# Binder edits against a nuclear transport factor 2 family protein

The target is a nuclear transport factor 2 family protein from Aliagarivorans.

Target sequence: MIPLIETLEERLRLAMLYSDTTELSELLADDLVFTNHLGQRMDKLQELDFHRERLFLFHNIELEAMQISPIQQAAVVVVTAQISGMFDGEQANGRFGFSRVWVERNGRWQVLVAHSSLITE

Starting binder sequence: SLVAFLLRQAIVWTERQNGGKLTPKQEEEIKKLVKEFLKSRGIDVSDEEIERDFQEVMAKRAARQ

A model of the two together, with the target as the first chain:
């Protein structure tokens, strides 16, 4: 299971990096709950729209310290991301902690829950 | 700046939830949210700096629509 989750995480990274909303739609659950570092929530449609509207524009996403905890038909991923890019037309570079829960339903693995934290140095 | 980055994220998220412009109450809530977030991380920011950066973010967004 760990190599599968690593592959899913790489697919997600590339989909974010290239704003591939077709691939994102495959990887994100229709009932996704994403919570940002300020405690604000975003659903799947809102995340896709942020990419379509170029509110999210990634130049580089570098993942490190990935921990994968498989639990039957789910996996918890904790990972640190070094990100460079633009948010709402302004440079937005930073280091973030992500927690994601992948779930397997009907032969498909999708992100159901995600939470980001901002790592201040 | 970190202040401007956080304000921008809070503003954009809030407007998307509204489907429209911020109310004056929402503007005050956003400034408070960012100030309290920074304080919880050991970063004190004056009300003057918050206000200045908030107005700068709003002005740049208005210029871009």
């Amino acid at each position: 299971m760990i190599p599968l989750i690593e592959t899913l995480e790489e697919r997600l990274r590339l989909a974010m990096l290239y704003s591939d909303t077709t691939e994102l739609s495959e990887l994100l659950a229709d009932d996704l709950v994403f919570t940002n570092h300020l405690g604000q929530r975003m659903d799947k449609l809102q995340e896709l729209d942020f990419h379509r509207e170029r509110l999210f524009l990634f130049h580089n996403i570098e993942l490190e310290a990935m921990q994968i905890s498989p639990i039957q038909q789910a996996a918890v991923v904790v990972v640190t991301a070094q990100i460079s890019g633009m948010f709402d037309g302004e440079q937005a570079n930073g280091r973030f902690g992500f927690s994601r829960v992948w779930v397997e339903r009907n032969g498909r693995w999708q992100v159901l829950v995600a939470h980001s934290s901002l790592i201040t140095e | 700046s970190l202040v401007a980055f956080l304000l921008r994220q809070a503003i954009v998220w809030t407007e998307r939830q509204n489907g429209g412009k911020l109310t004056p109450k929402q503007e005050e809530e956003i400034k408070k949210l960012v100030k309290e977030f920074l304080k919880s991380r050991g970063i004190d920011v004056s009300d003057e700096e918050i206000e200045r950066d908030f107005q700068e973010v709003m002005a740049k967004r208005a210029a871009r629509q």

All structures and binding outcomes here are computational predictions, and none comes from a laboratory measurement.

## Q9F + W13P

How does the starting binder respond to Q9F + W13P in its first helix?

Result: The pair is expected to reduce affinity. Binder W13 lies against a broad target patch including M42, F50 and F56, and hydrogen-bonds to the target's R41 backbone, whereas proline reaches only F50. F9 packs against target H37 but cannot keep glutamine's hydrogen bond to it. Proline may also distort the helix. The starting design remains the incumbent, the best so far.

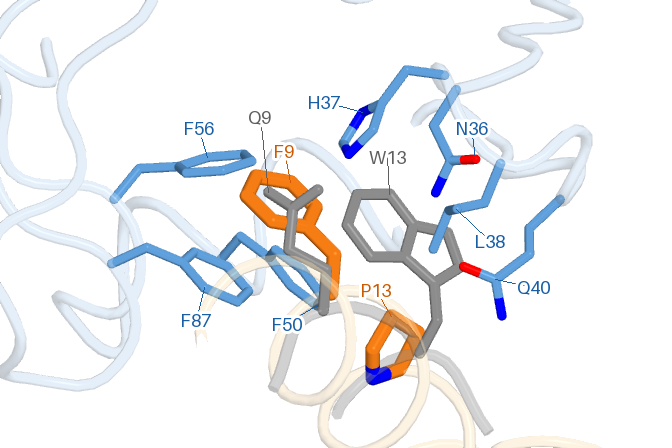
W13P and Q9F near target H37, Q40, F50 and F87, with old side chains gray, new ones orange and target residues blue. Here and below, any dashes link polar atoms that lie close in one sampled model; the description keeps to bonds found in a majority of the models.

## F5Q + W13M

What happens with F5Q + W13M, both in the first helix?

Result: Computed binding goes up, and this variant becomes the incumbent. Binder Q5 rests on target A92, as phenylalanine did. M13 gives up tryptophan's hydrogen bond and several contacts but keeps target Q40, M42 and F50. A flexible hydrophobic chain may fit this patch more easily, though neither edit can be credited alone.

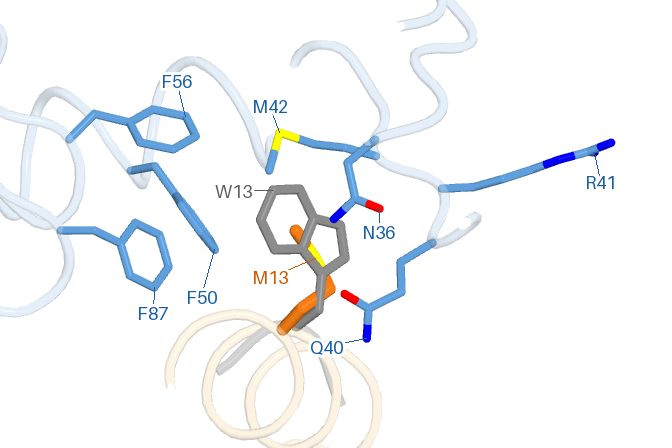
W13M beside target Q40, M42 and F50.

## V12M + R16N

How does V12M + R16N, farther along that helix, compare?

Result: It brings a large predicted loss. Binder M12 reaches target L55 and F56 but leaves F87, as do binder R8 and Q9. N16 exchanges arginine's salt bridge with target E53 for a hydrogen bond to target Q46. Crowding, the missing charge or both could be responsible.

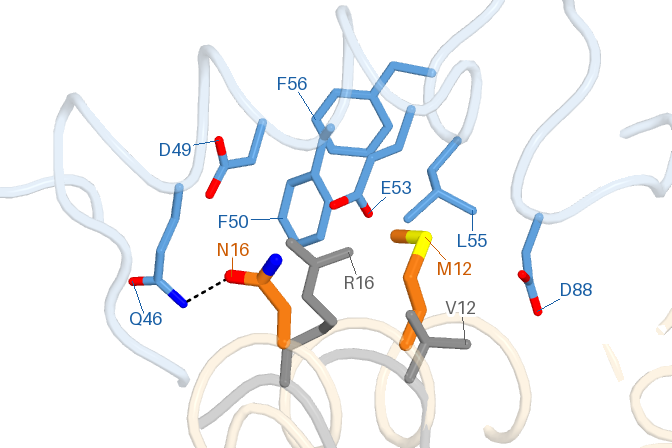
V12M and R16N near target Q46, F50, E53 and L55.

## M58K

What does M58K do in the binder's third helix?

Result: Predicted affinity is about the same. Neither side chain holds a steady contact with the target, so the added charge presumably has no partner there. The incumbent keeps M58.

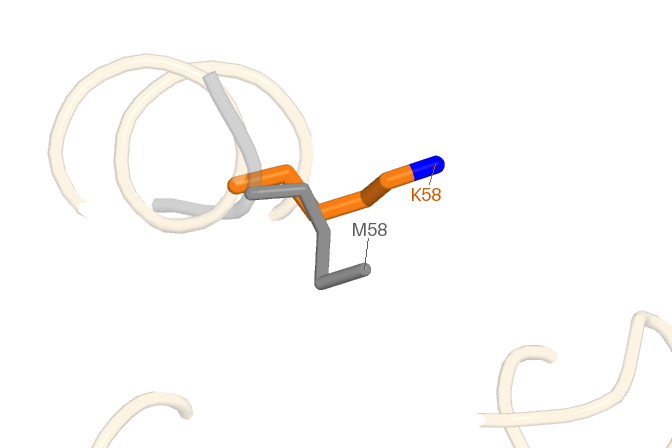
M58K, with no target residue close enough to draw.

## V12L

What follows from V12L alone in the first helix?

Result: Computed binding goes down sharply. Leucine keeps valine's contacts with target F50, F87 and D88 and adds L55, but binder R8 loses its salt bridges to target D88 and E90. The larger side chain may shift the helix enough to separate these charges, so an extra hydrophobic contact can carry a cost elsewhere.

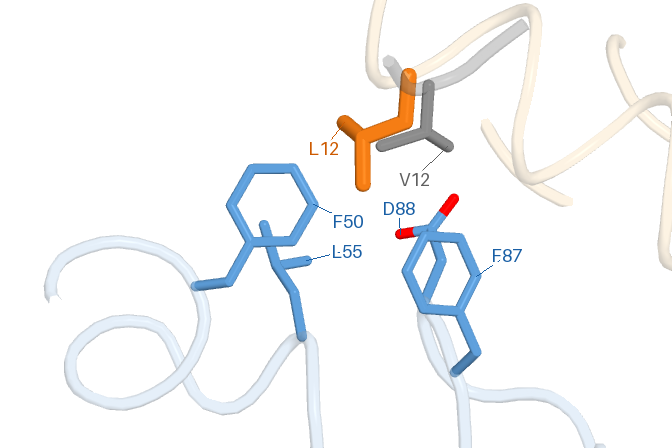
V12L among target F50, L55, F87 and D88.

## T14V

Where does T14V, also in the first helix, leave the design?

Result: Computed binding is essentially unchanged. Threonine and valine are similar in shape, and both only graze target Q40, suggesting that the hydroxyl matters little. Binder R16 picks up a contact with target L55, but the edit is not retained.

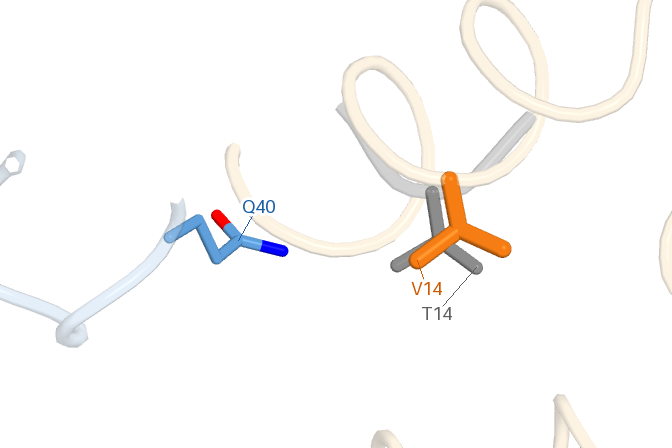
T14V beside target Q40.

## Q5F + R8Q

What is the effect of Q5F + R8Q near the binder's N-terminus?

Result: This variant is expected to reduce affinity greatly. The complex cannot be modelled with confidence, so its contacts are unknown. In the incumbent, binder R8 lies against target F87 and forms salt bridges with target D88 and E90, which neutral glutamine cannot do. Since the starting design accommodates F5, R8Q is the likelier cause, though it is not tested alone.

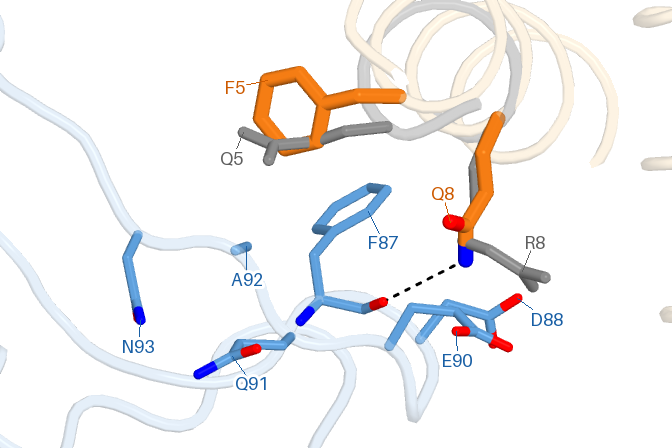
R8Q and Q5F with target F87, D88, E90 and A92.

## Q5V

How does the binder fare with Q5V in its first helix?

Result: The edit gives a predicted loss. Glutamine packs against A92 in a target loop, while valine only brushes target Q91 and A92. The short, branched side chain probably lacks the reach.

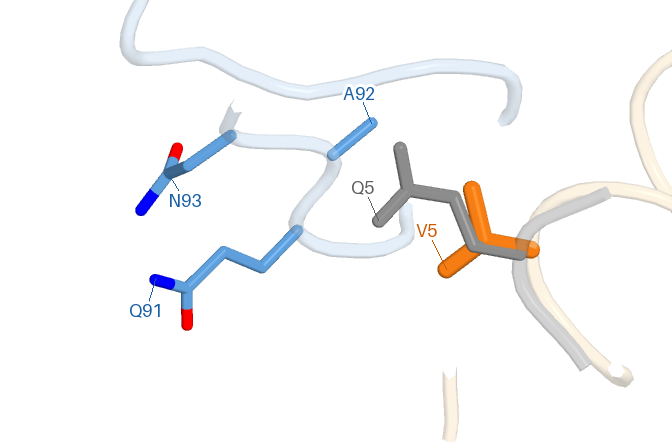
Q5V beside target Q91, A92 and N93.

## Q9M + R64Q

What comes of pairing Q9M in the first helix with R64Q in the third?

Result: Predicted affinity holds roughly steady, and the incumbent stays. Binder M9 loses the hydrogen bond to target H37 but packs against H37, L38 and F87. Q64 gives up arginine's salt bridges to target D88 and E90 and its hydrogen bonds to that loop's backbone. The edits may offset each other, or each may matter little.

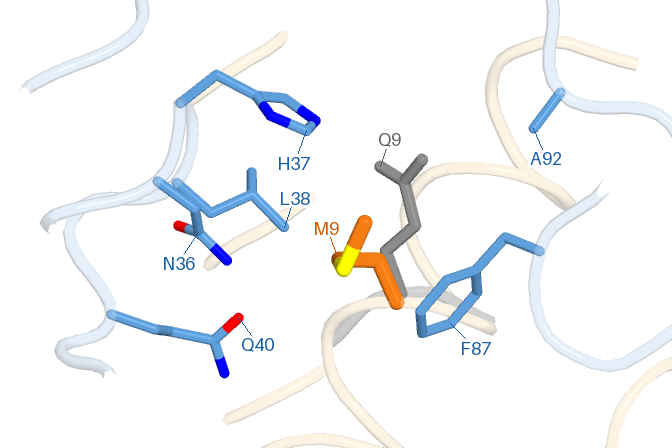
Q9M near target H37, L38 and F87.

## Q5W

What does Q5W do at the start of the first helix?

Result: Computed binding goes down. Tryptophan touches target F87 as well as A92, while binder R64 loses its salt bridge to target D88 and gains packing against E90. The bulky ring may disturb how the binder meets this loop.

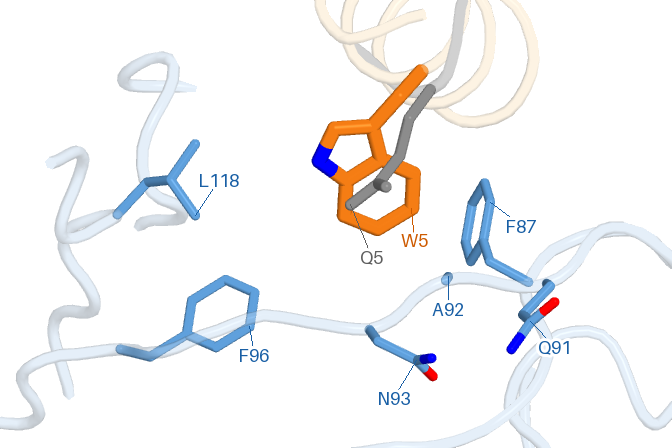
Q5W near target F87, A92 and N93.

## Q5M

And how does Q5M compare at the same position?

Result: There is no clear predicted change, so Q5 stays. Methionine rests on target A92 just as glutamine does. Both are long and unbranched near the backbone, suggesting that shape matters more here than polarity.

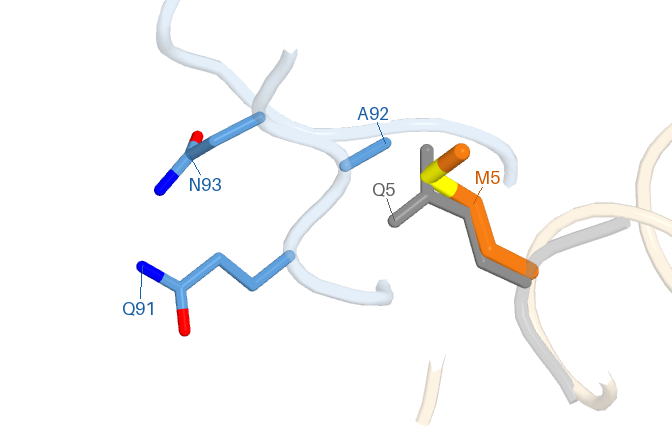
Q5M beside target Q91, A92 and N93.

## L6P + F37L

What happens when L6P in the first helix joins F37L in the second?

Result: The combination is expected to reduce affinity. Binder L6 and F37 both pack against target L38, and their replacements scarcely reach it. Position 37 also loses target L118, although binder R41 gains a contact with target T120. Thinner cover for L38 or a helix strained by proline could explain the outcome.

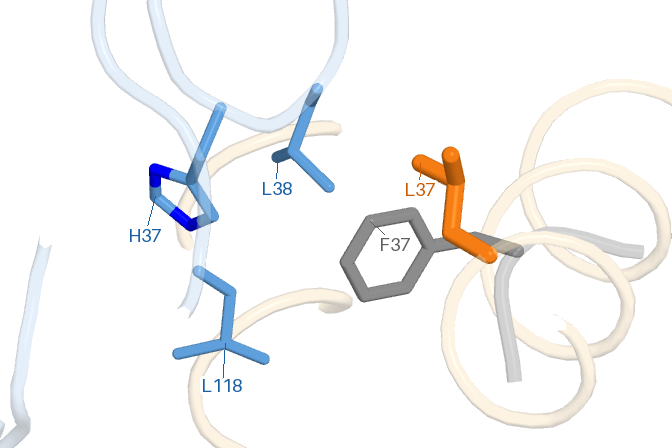
F37L near target H37, L38 and L118.

## L33A

How does L33A in the second helix affect the design?

Result: It produces a predicted loss. Binder L33 only skims target L38, and alanine has no lasting target contact. So small a difference hardly explains the outcome; leucine may also support the binder's own fold.

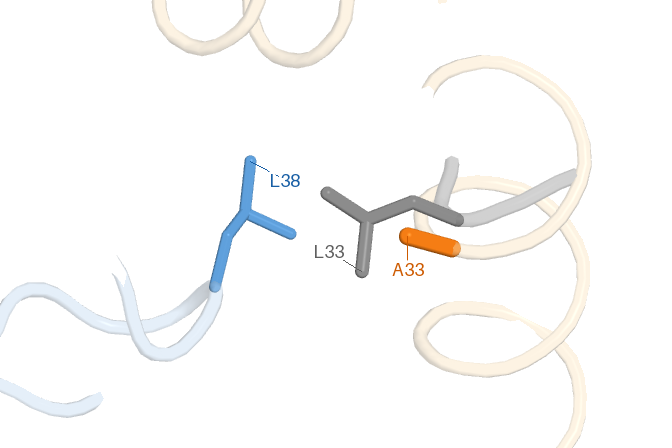
L33A near target L38.

## Q17Y + R64Y

What do the tyrosines of Q17Y + R64Y do in the first and third helices?

Result: Computed binding goes down. Binder Q17 hydrogen-bonds to the target's R41 backbone, and binder R64 makes salt bridges and hydrogen bonds with the target loop from D88 to E90. Neither tyrosine settles against the target, and the cost of each cannot be separated.

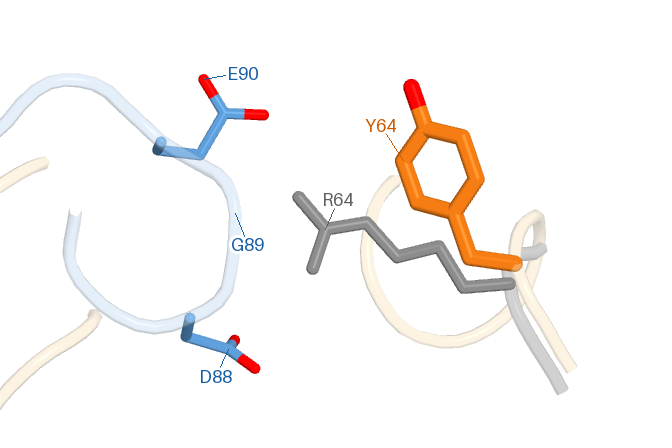
R64Y near target D88, G89 and E90.

## Q9T

What is the outcome of Q9T in the first helix?

Result: The edit is expected to enhance affinity, making this variant the incumbent. Binder position 9 gives up its hydrogen bond to target H37 and its contact with F87, and packs against target L38 instead. Threonine's compact, methyl-bearing side chain may suit that leucine, though the contacts alone do not settle why it is favored.

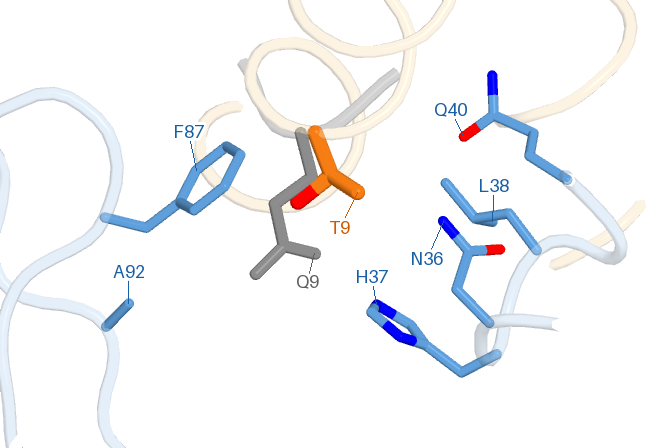
Q9T near target H37, L38 and F87.

## Q5L + T14N

How does Q5L + T14N, both in the first helix, compare with this incumbent?

Result: The pair brings a predicted loss. Binder Q5 now only brushes target Q91, A92 and N93, whereas leucine packs against A92. N14, like threonine, just grazes target Q40. These contacts offer no clear explanation, though asparagine is generally a poor helix former.

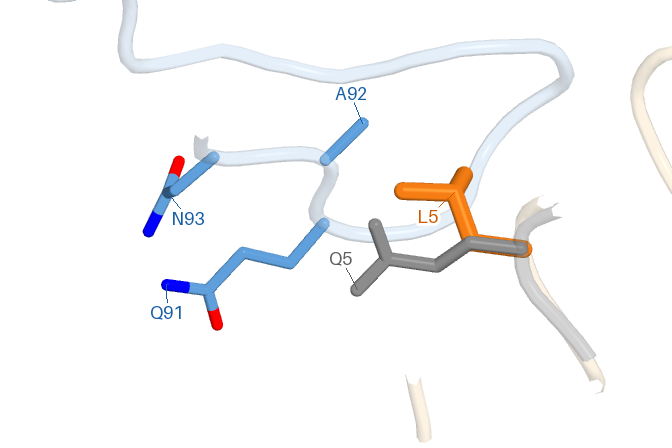
Q5L beside target Q91, A92 and N93.

## K21R + F37V

What follows from K21R in a binder loop together with F37V in the second helix?

Result: This is a predicted gain, and the variant becomes the incumbent. Position 21 has no steady target contact before or after. Binder V37 keeps target L38 but releases L118, which binder L2 now touches. Binder Q5 gains a hydrogen bond to the target's N93 backbone, and binder R41 packs against target T120. Removing the ring may let the binder settle differently, but neither edit is isolated.

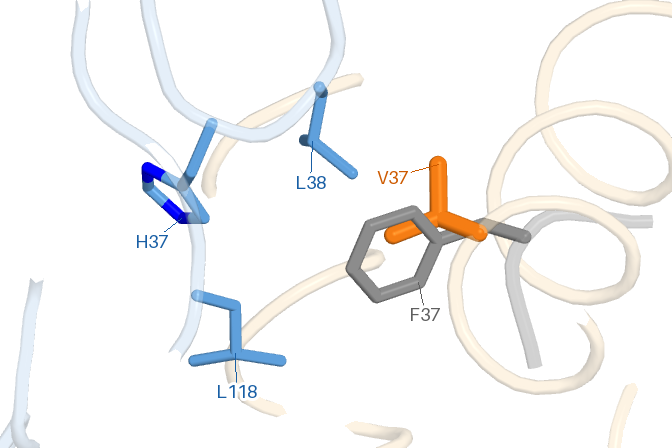
F37V near target H37, L38 and L118.

## What does this target want from a binder?

The best design overall carries F5Q + Q9T + W13M + K21R + F37V. Its interface is confidently modelled, with a large predicted gain over the start.

Final binder sequence: SLVAQLLRTAIVMTERQNGGRLTPKQEEEIKKLVKEVLKSRGIDVSDEEIERDFQEVMAKRAARQ

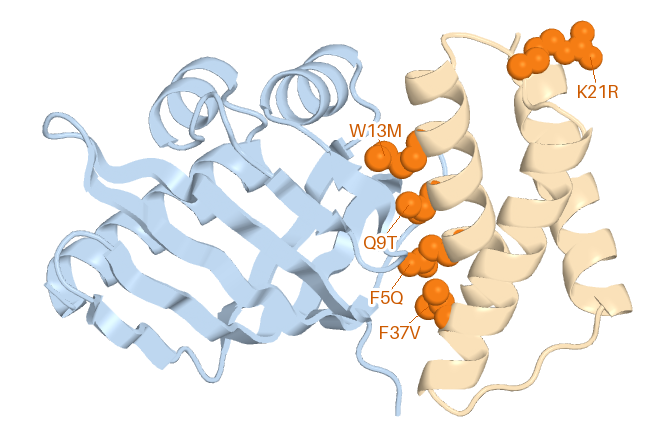
The final complex, with the target pale blue, the binder pale orange and side chains that differ from the start as orange spheres.

The predictions favor a first helix with modestly sized hydrophobic side chains at its center: binder V12 against target F50 and F87, and M13 against target Q40, M42 and F50. Binder L6, T9 and V37 gather around target L38, with T9 the only edit that brings a predicted gain alone. Binder position 5 suits a long, slender side chain, glutamine or methionine, beside target A92.

Arginines meet the target's acidic residues: binder R8 and R64 pair with D88 and E90, R61 with D88, and R16 with E53. Of these, R8 has the strongest support, while R64 can be replaced alongside Q9M with little predicted change. Binder Q17 and R41 add hydrogen bonds to the target's backbone.

The predictions disfavor enlarging binder V12, placing valine or tryptophan at position 5, and trimming L33 to alanine. On the weaker evidence of paired edits, they also argue against proline in the first helix, neutral replacements for R8 or R16, and tyrosines at positions 17 and 64.